A Designed Minibinder Against the MazG Catalytic Core Domain

The target is the NTP pyrophosphohydrolase MazG putative catalytic core domain-containing protein from a Gammaproteobacteria bacterium, in the form: MTFAKEWKTVQAKIHKNAVDRGFWDNERNEGELIALIHSELSEGLEALRKDLDDDKVPEFKGIEAELADAVIRIMDYAEGYNYRVVEAIEAKMAMNKTRERMHGKKF
The binder is an 80-residue minibinder, and the first working design is: GPSGGYDLDDPEDQAKVAATLLNNFDTTFRAMERRGEKMQPESVKKVRKVTDFLVENYLDLDDPEIRRSYDRINAFLDAQ

Modelled complex:
């Protein structure tokens, strides 16, 4: 219970910051939000190729910063549309724990 | 060469990942077109930068599937 509660607290703070910055002033659409999450993952691939530190948070590797950006976008999206992401994470973790290690074949 | 597995150590695997990412943009944008959804200018700018470096660094425009996807992506972005 404490993990989901703490996750939702962070999620709400992230969303509040996005709202305060005007990102939700106009109607959002889910296609755009999905595309922006993909963009962070694509920047993560490029960060691995370049082996760069992040320009704005130099104590982290570029890949660490881009993964964080992706998670931040997911949390903002989930809060804005009232999606139960952390509950789904916990349910999927429980389901995956009961499977074989390799799930038959490598994917 | 690059130090420490920066490029996943296998360029063929990097190209597979890049092709998957490009296809995800293409698929998302086709769904947005069907729904009449638009992108804000800053979103267009960010996505164009990303789709360009995927093609430039990992993919081959001589592959007809890649060329078709890239052309559709750019047509969508140009129309926003």
């Amino acid at each position: 219970m404490t993990f989901a509660k703490e996750w939702k607290t962070v999620q709400a703070k992230i969303h509040k910051n996005a709202v305060d910055r005007g990102f939700w002033d106009n109607e959002r659409n889910e296609g755009e939000l999905i595309a922006l999450i993909h963009s962070e993952l694509s920047e993560g691939l490029e960060a691995l190729r370049k082996d760069l530190d992040d320009d704005k948070v130099p104590e982290f590797k570029g890949i660490e910063a881009e993964l964080a950006d992706a998670v931040i976008r997911i949390m903002d999206y989930a809060e804005g549309y009232n999606y139960r992401v952390v509950e789904a994470i916990e349910a999927k973790m429980a389901m995956n724990k009961t499977r074989e290690r390799m799930h038959g074949k490598k994917f | 060469g690059p130090s420490g597995g920066y490029d996943l150590d296998d360029p063929e695997d990097q190209a597979k990942v890049a092709a998957t990412l490009l296809n995800n943009f293409d698929t998302t944008f086709r769904a947005m077109e069907r729904r009449g959804e638009k992108m804000q200018p800053e979103s267009v700018k960010k996505v164009r930068k990303v789709t360009d470096f995927l093609v430039e660094n990992y993919l081959d425009l001589d592959d007809p599937e890649i060329r078709r996807s890239y052309d559709r992506i750019n047509a969508f972005l140009d129309a926003q």
Every structure and every binding effect described here was computed; none of it was measured in a laboratory.

A change is made to the binder at three places on its second helix: S43->K, N57->V and Y58->N. The predicted outcome for binding is a decline, so the working design stays as it was. In that design S43 hydrogen-bonds to the target's E32, N57 hydrogen-bonds to E46 and packs against R49, and Y58 reaches L45, E46 and R49. For the mutant, no reliable placement of the new side chains is predicted. Losing the aromatic ring at 58 may contribute, but the three mutations cannot be separated.

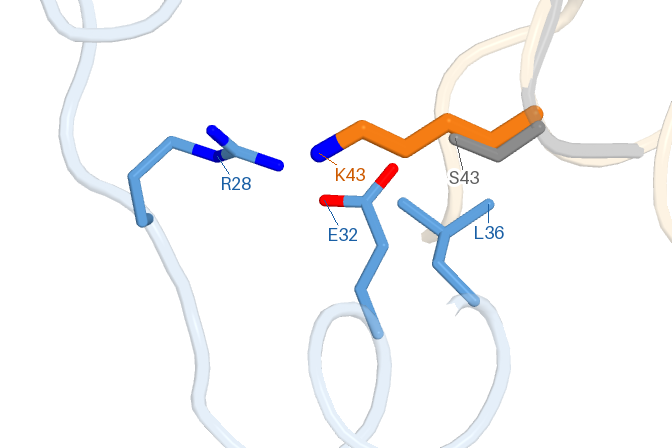
S43->K in the binder, laid onto the earlier design's pose, with the old side chain in gray, the new one in orange and the target's R28, E32 and L36 in blue. Only one of the repeated predictions is pictured each time, with dashes for its possible hydrogen bonds; the text goes by what most predictions agree on, which may be fewer bonds.

Taken together, Q40->H, in the loop between the binder's helices, and L54->Y, on helix 2, appear to disfavor binding in the predictions. The working design is kept. Q40 uses its backbone to hydrogen-bond to the target's E32, and L54 rests against S42. The mutant again has no dependable predicted pose, so the fate of those contacts is unknown. Tyrosine is much bulkier than leucine, and crowding near S42 is one possible reason.

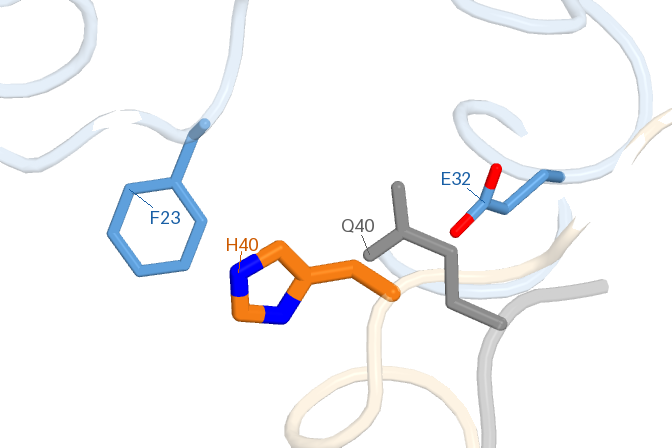
Q40->H in the binder, near the target's F23 and E32.

Y6->F, in the binder's N-terminal loop, likely disfavors complex formation, according to the prediction, and it is not carried forward. The mutation removes only a hydroxyl group. Y6 has no steady contact with the target in the working design, and the mutant's pose is not predicted reliably. The contacts therefore don't explain the decline.

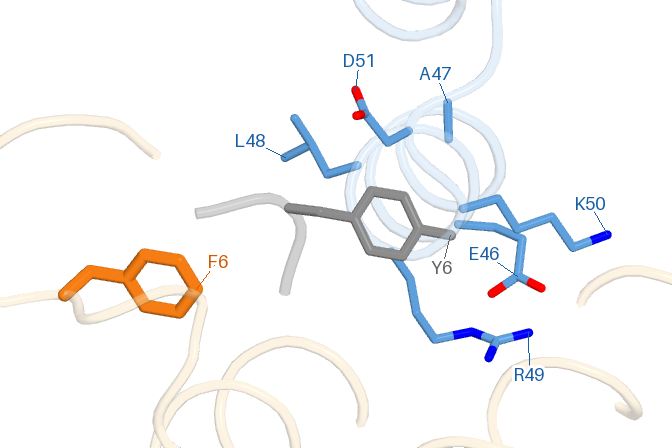
Y6->F in the binder, laid onto the earlier design's pose, with the target's E46, A47, L48, R49, K50 and D51.

Here F25->Q on helix 1 and N57->H on helix 2 raise predicted binding, and by a large margin. This double mutant becomes the working design. F25 packed against the target's H38 and S39; Q25 instead packs against A35 and H38, and its side chain hydrogen-bonds to the backbone of A35. N57 hydrogen-bonded to E46 alone, whereas H57 bonds to both E46 and R49 and still packs against R49. Elsewhere, the binder's K49 gains a salt bridge with E43, while L21 loses its contact with S42. The added polar contacts plausibly help, though the two mutations were not tested apart.

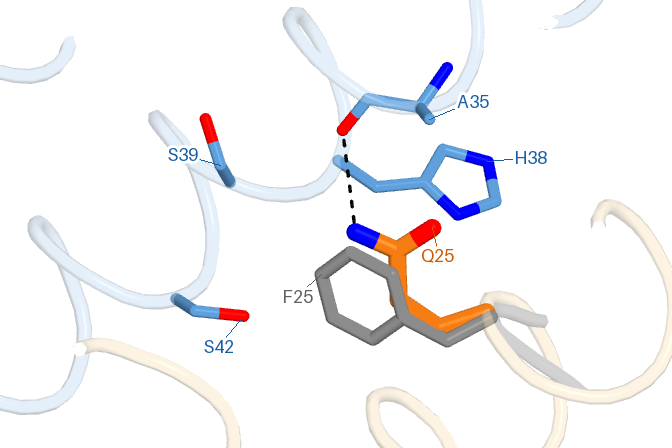
F25->Q in the binder, with the target's A35, H38, S39 and S42.

The next mutant is worth a look: E37->A in the loop, with V50->A and F53->M on helix 2. It doesn't move predicted binding to the target appreciably, and the working design stands. A37 still touches the target's N29. A50 keeps S39 but gives up S42 and E43, while M53 holds the same three residues as F53 did: S42, E43 and E46. The binder's K46 loses its salt bridge with E43, and K38 its backbone hydrogen bond to N29, but L21 regains S42 and Q25 gains a hydrogen bond to S39. These gains and losses may roughly offset one another.

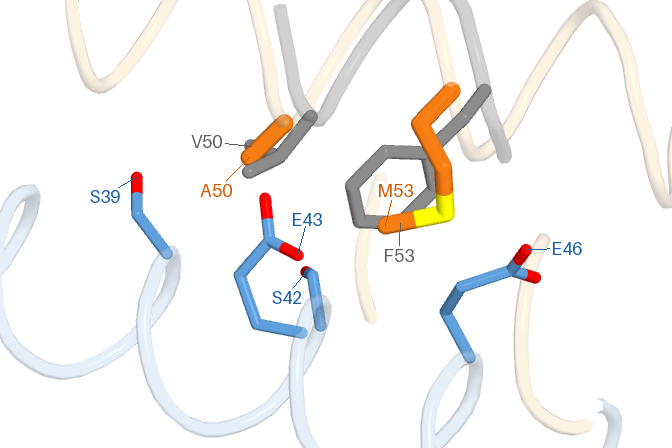
F53->M and V50->A in the binder, with the target's S39, S42, E43 and E46.

Predicted binding to the target under F53->M alone, on helix 2, is essentially preserved, and the mutation is not adopted. F53 lies across the target's S42, E43 and E46, and M53 keeps only E46. K49 also loses its salt bridge with E43 and V50 its contact with S42, while L21 picks up S42. Methionine is nonpolar and fairly large like phenylalanine, which may be why the exchange is tolerated here.

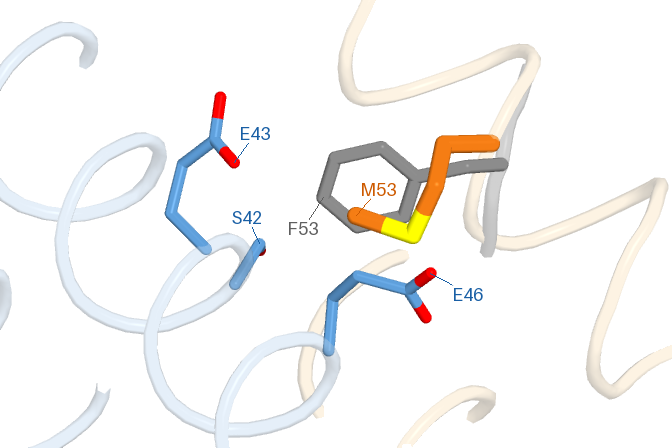
F53->M in the binder, with the target's S42, E43 and E46.

A change is made to the binder on helix 2: K46->R. The predicted outcome for binding is no appreciable change, and the working design keeps its lysine. K46 forms salt bridges with the target's E40 and E43 and packs against L36 and S39, with the positive R73 close by. R46 keeps the E40 salt bridge and the S39 packing and adds a hydrogen bond to S39, but gives up E43 and L36. Both side chains carry the positive charge that suits this acidic patch, so a similar result is reasonable.

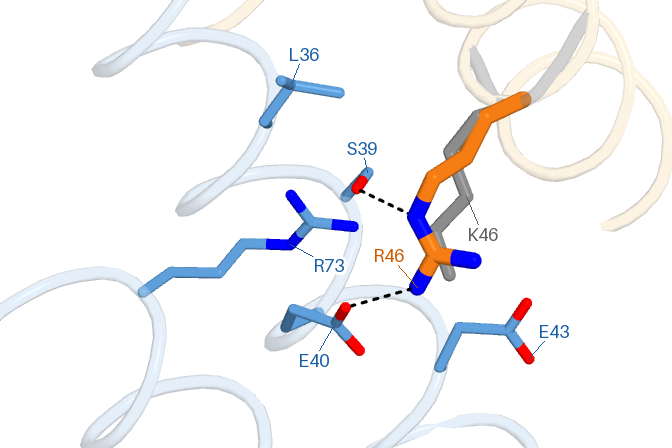
K46->R in the binder, with the target's L36, S39, E40, E43 and R73.

Taken as a pair, T28->I on helix 1 and F53->M on helix 2 appear to be binding-neutral in the predictions, and the working design is unchanged. T28 packs against the target's G31 and I34; I28 leaves G31 and reaches I34, A35 and H38. M53 again keeps only E46 of its former partners. L21 gains H38 and S42, and L8 gains L45, but Q25 loses its contacts with A35 and H38. The larger nonpolar side chain at 28 may gain about as much as the neighboring glutamine loses.

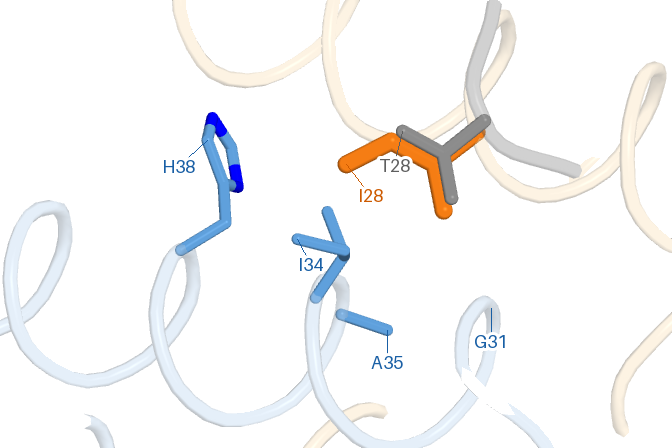
T28->I in the binder, with the target's G31, I34, A35 and H38.

T28->I and F53->M return, now joined by Y58->F on helix 2, and the triple mutant likely favors complex formation, with a plain predicted improvement. It becomes the working design. I28 and M53 make the same contacts as in the previous mutant. Y58 hydrogen-bonded to the target's E46 and to the backbone of L45; F58 gives up both bonds and packs against L45, E46 and R49. Since the same pair without Y58->F was neutral, the gain appears to come from this mutation, at least in their company. A fully nonpolar ring may suit this spot better than one carrying a hydroxyl.

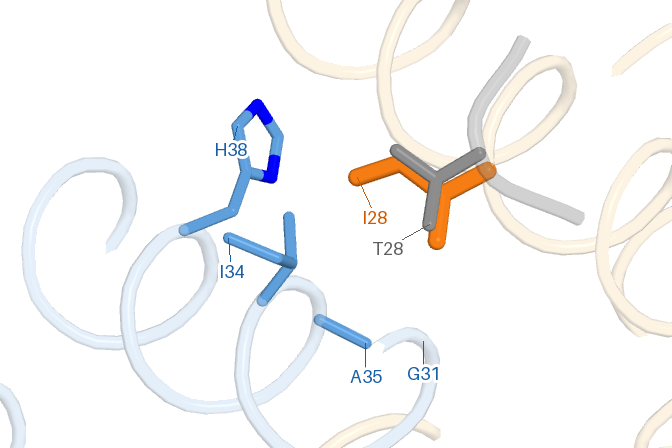
T28->I in the binder, with the target's G31, I34, A35 and H38.

Here K46->R, tried again in the new background, keeps predicted binding about steady, and it is not adopted. K46 now forms salt bridges with the target's E40 and E43, and R46 keeps both while adding a hydrogen bond to S39. The target's R73 remains an uncomfortable neighbor of like charge in either case. The retained positive charge probably matters more than which residue supplies it.

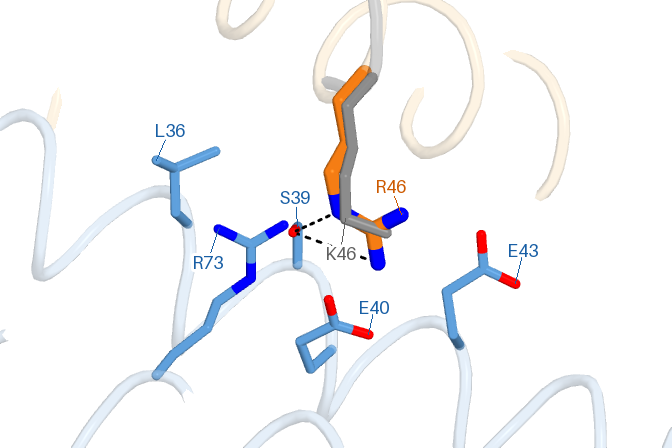
K46->R in the binder, with the target's L36, S39, E40, E43 and R73.

Another mutant worth a look combines Q25->H on helix 1, K38->H in the loop and H57->Q on helix 2, and it impairs predicted binding to the target severely. The working design is retained. H25 actually gains contacts, packing against A35 and S39 and hydrogen-bonding to the backbone of A35, where Q25 had only a weak touch on H38. K38 loses its backbone hydrogen bond to N29. At 57, the side-chain bonds to E46 and R49 disappear, leaving a bond from the backbone of Q57 to R49. Losing the histidine's contacts may be costly, but the three mutations came together.

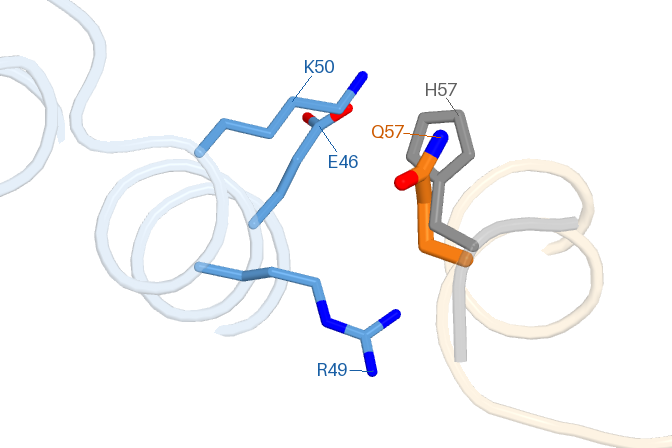
H57->Q in the binder, with the target's E46, R49 and K50.

Predicted binding to the target under L21->A on helix 1, with V50->M and M53->Y on helix 2, is badly impaired, and the mutant is dropped. L21 packs against the target's H38, S42 and L45, V50 against S39 and E43, and M53 against E46. No trustworthy pose is predicted for the mutant. Trimming L21 to alanine removes much of a nonpolar side chain from a central contact, a plausible part of the loss, though the larger residues at 50 and 53 may share in it.

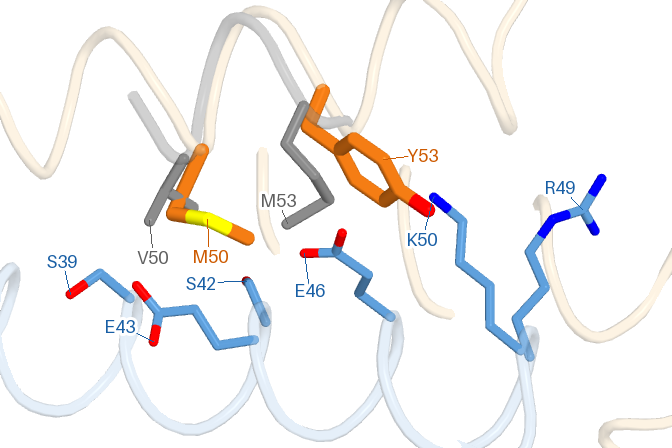
V50->M and M53->Y in the binder, with the target's S39, S42, E43, E46, R49 and K50.

A change is made to the binder at two places on helix 2: V47->A and F58->E. The predicted outcome for binding is a steep decline, so the working design stays. V47 has no steady contact with the target before or after. F58 packs against the target's L45, E46 and R49, and E58 keeps none of them. A negative charge in place of a nonpolar ring, close to the target's acidic E46, is a likely reason, although V47->A could contribute in ways the contacts don't show.

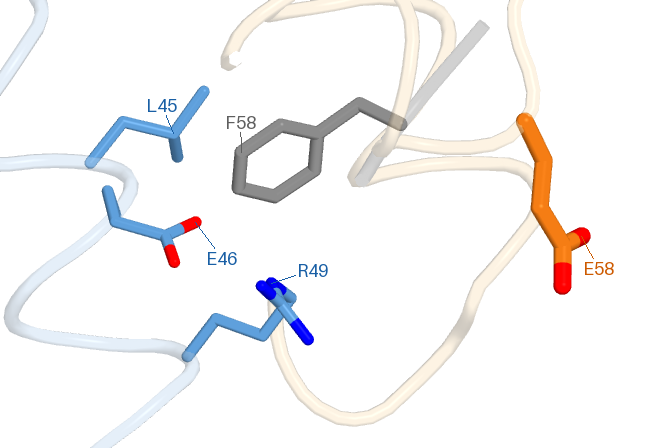
F58->E in the binder, with the target's L45, E46 and R49.

Taken together, E37->K in the loop, with V50->T and F58->Y on helix 2, appear to disfavor binding in the predictions. None is carried forward. K37 still packs against the target's N29. T50 keeps S39 and hydrogen-bonds to S39 and E43. Y58 regains its hydrogen bonds to E46 and to the backbone of L45, but no longer packs against E46. More hydrogen bonds thus accompany weaker predicted binding; the polar groups at 50 and 58 may cost more than their new bonds return.

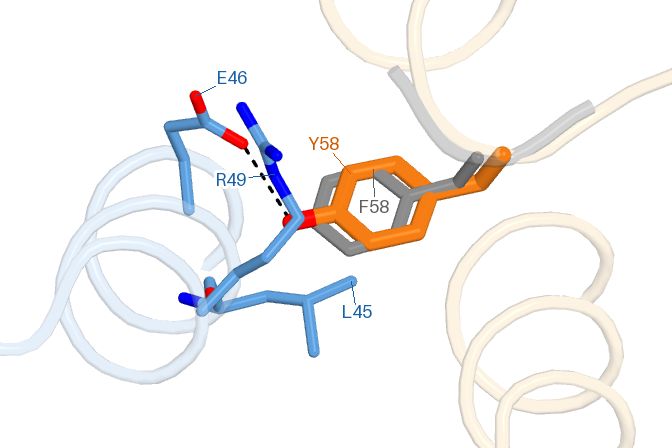
F58->Y in the binder, with the target's L45, E46 and R49.

N24->D on helix 1, with V50->D and F58->L on helix 2, likely disfavors complex formation, according to the prediction, and the working design is kept. D24 still packs against the target's H38. D50 hydrogen-bonds to S39 but places its negative charge close to that of E43. L58 keeps L45 and R49 and loses E46. Repulsion at 50 is a plausible contributor, as is the missing ring at 58, and the mutant doesn't tell them apart.

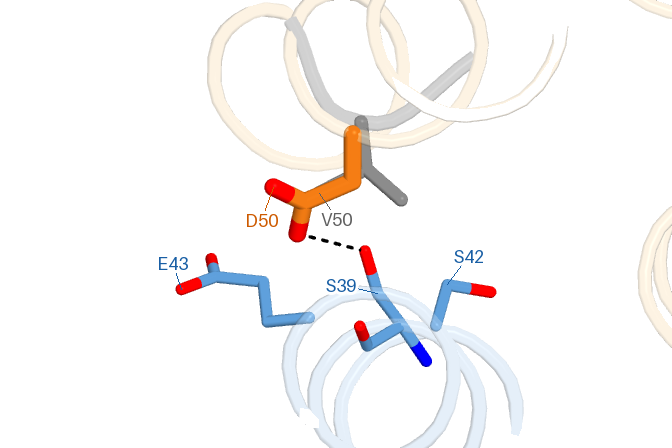
V50->D in the binder, with the target's S39, S42 and E43.

Here M53->F and F58->L, both on helix 2, lower predicted binding by a large margin, and the mutant is set aside. F53 packs against the target's E46 and R49, one residue more than M53 does. L58 again keeps L45 and R49 without E46. Nearby, H57 loses its hydrogen bond and its packing to E46, and L54 loses S42. Leucine is nonpolar but not aromatic, so the lost ring at 58 may matter, though the pair doesn't isolate it.

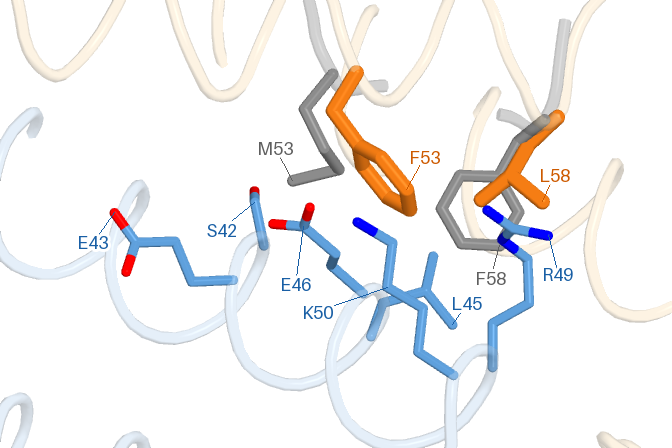
F58->L and M53->F in the binder, with the target's S42, E43, L45, E46, R49 and K50.

The mutation A31->G on helix 1 is worth a look, because it improves predicted binding to the target, plainly though not dramatically. It is carried into the working design. Neither A31 nor G31 of the binder has a steady contact with the target, and no other contact is seen to change. Glycine usually makes a helix more flexible, which would not by itself suggest a gain. The contacts leave this result unexplained.

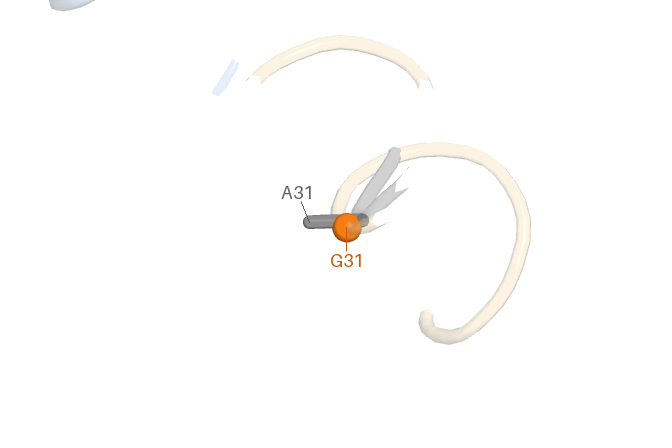
A31->G in the binder, where no target residue is close enough to be drawn.

Predicted binding to the target under V50->N, on helix 2, is impaired, and valine stays. N50 still packs against the target's S39 and E43, and its side chain adds hydrogen bonds to E43 and to the backbone of S39. Q25 and F29 also gain contact with A35, and M39 with E32. The mutant has more contacts yet a worse prediction, perhaps because a polar side chain pays a price for leaving water that the new bonds don't repay.

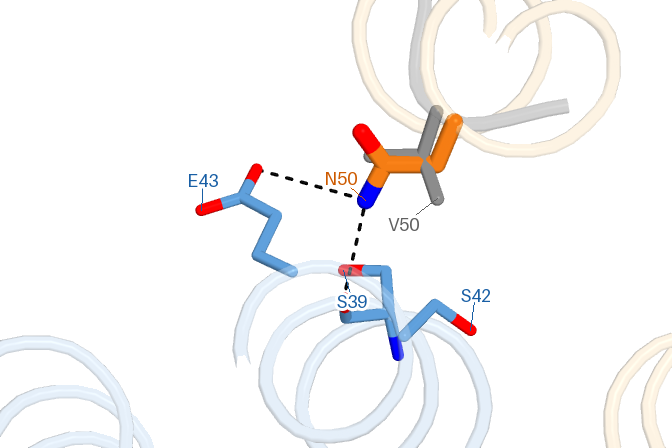
V50->N in the binder, with the target's S39, S42 and E43.

A change is made to the binder at the same position: V50->A. The predicted outcome for binding is no appreciable change, and the working design keeps its valine. A50 holds on to the target's S39 and lets go of E43. L21 gains a backbone hydrogen bond to H38, Q25 a side-chain one to H38, and K46 a contact with L36. Alanine is smaller than valine but still nonpolar, which may be why it is tolerated where asparagine is not.

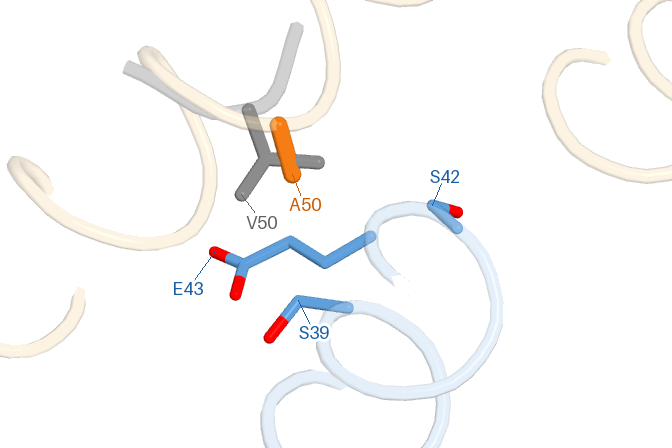
V50->A in the binder, with the target's S39, S42 and E43.

The best design overall is therefore the one that took up A31->G. It differs from the starting design by F25->Q, T28->I, A31->G, F53->M, N57->H and Y58->F, and its predicted binding is far better than the start's: GPSGGYDLDDPEDQAKVAATLLNNQDTIFRGMERRGEKMQPESVKKVRKVTDMLVEHFLDLDDPEIRRSYDRINAFLDAQ

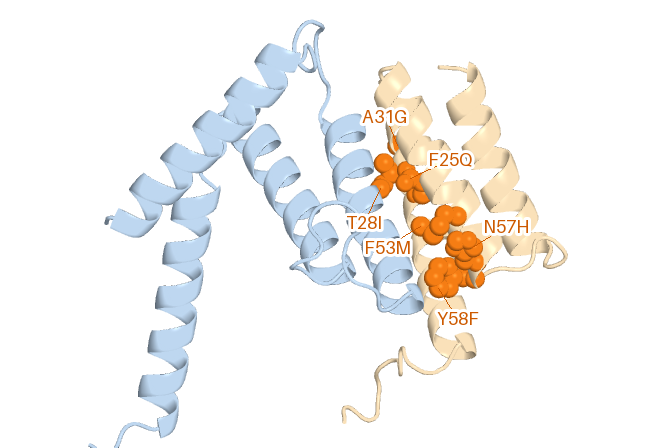
The whole final complex, with the target in pale blue, the binder in pale orange and the side chains that differ from the start shown as orange spheres.

What the predictions favor is a binder that lays two helices against the target's helical surface and matches each patch in kind. Position 58 gives the clearest lesson. It sits over the target's L45, E46 and R49, and a phenylalanine is favored there. Tyrosine is second best, and every mutant with asparagine, leucine or glutamate did worse, though always alongside other mutations. Next to it, H57 bonds to both E46 and R49. It arrived with a large gain and left with a large loss, each time in company, so it is worth keeping but not proven on its own.

Position 50, facing S39 and E43, wants a small nonpolar side chain. Valine and alanine score alike, while asparagine alone is worse despite its extra hydrogen bonds. Mutants with threonine, aspartate or methionine there also fell, with other changes present. Position 46 wants a positive charge for E40 and E43, and lysine and arginine serve equally well. On helix 1, L21 fills a nonpolar role against H38, S42 and L45, and shortening it is best avoided, although that evidence comes from a triple mutant. Isoleucine at 28 and methionine at 53 are tolerated rather than shown to help.

The predictions advise against placing negative charge near E43 and E46, and against counting hydrogen bonds as a measure of success. They also leave two open points: Y6 and G31 both matter in the predictions without touching the target steadily, so positions away from the interface deserve testing too.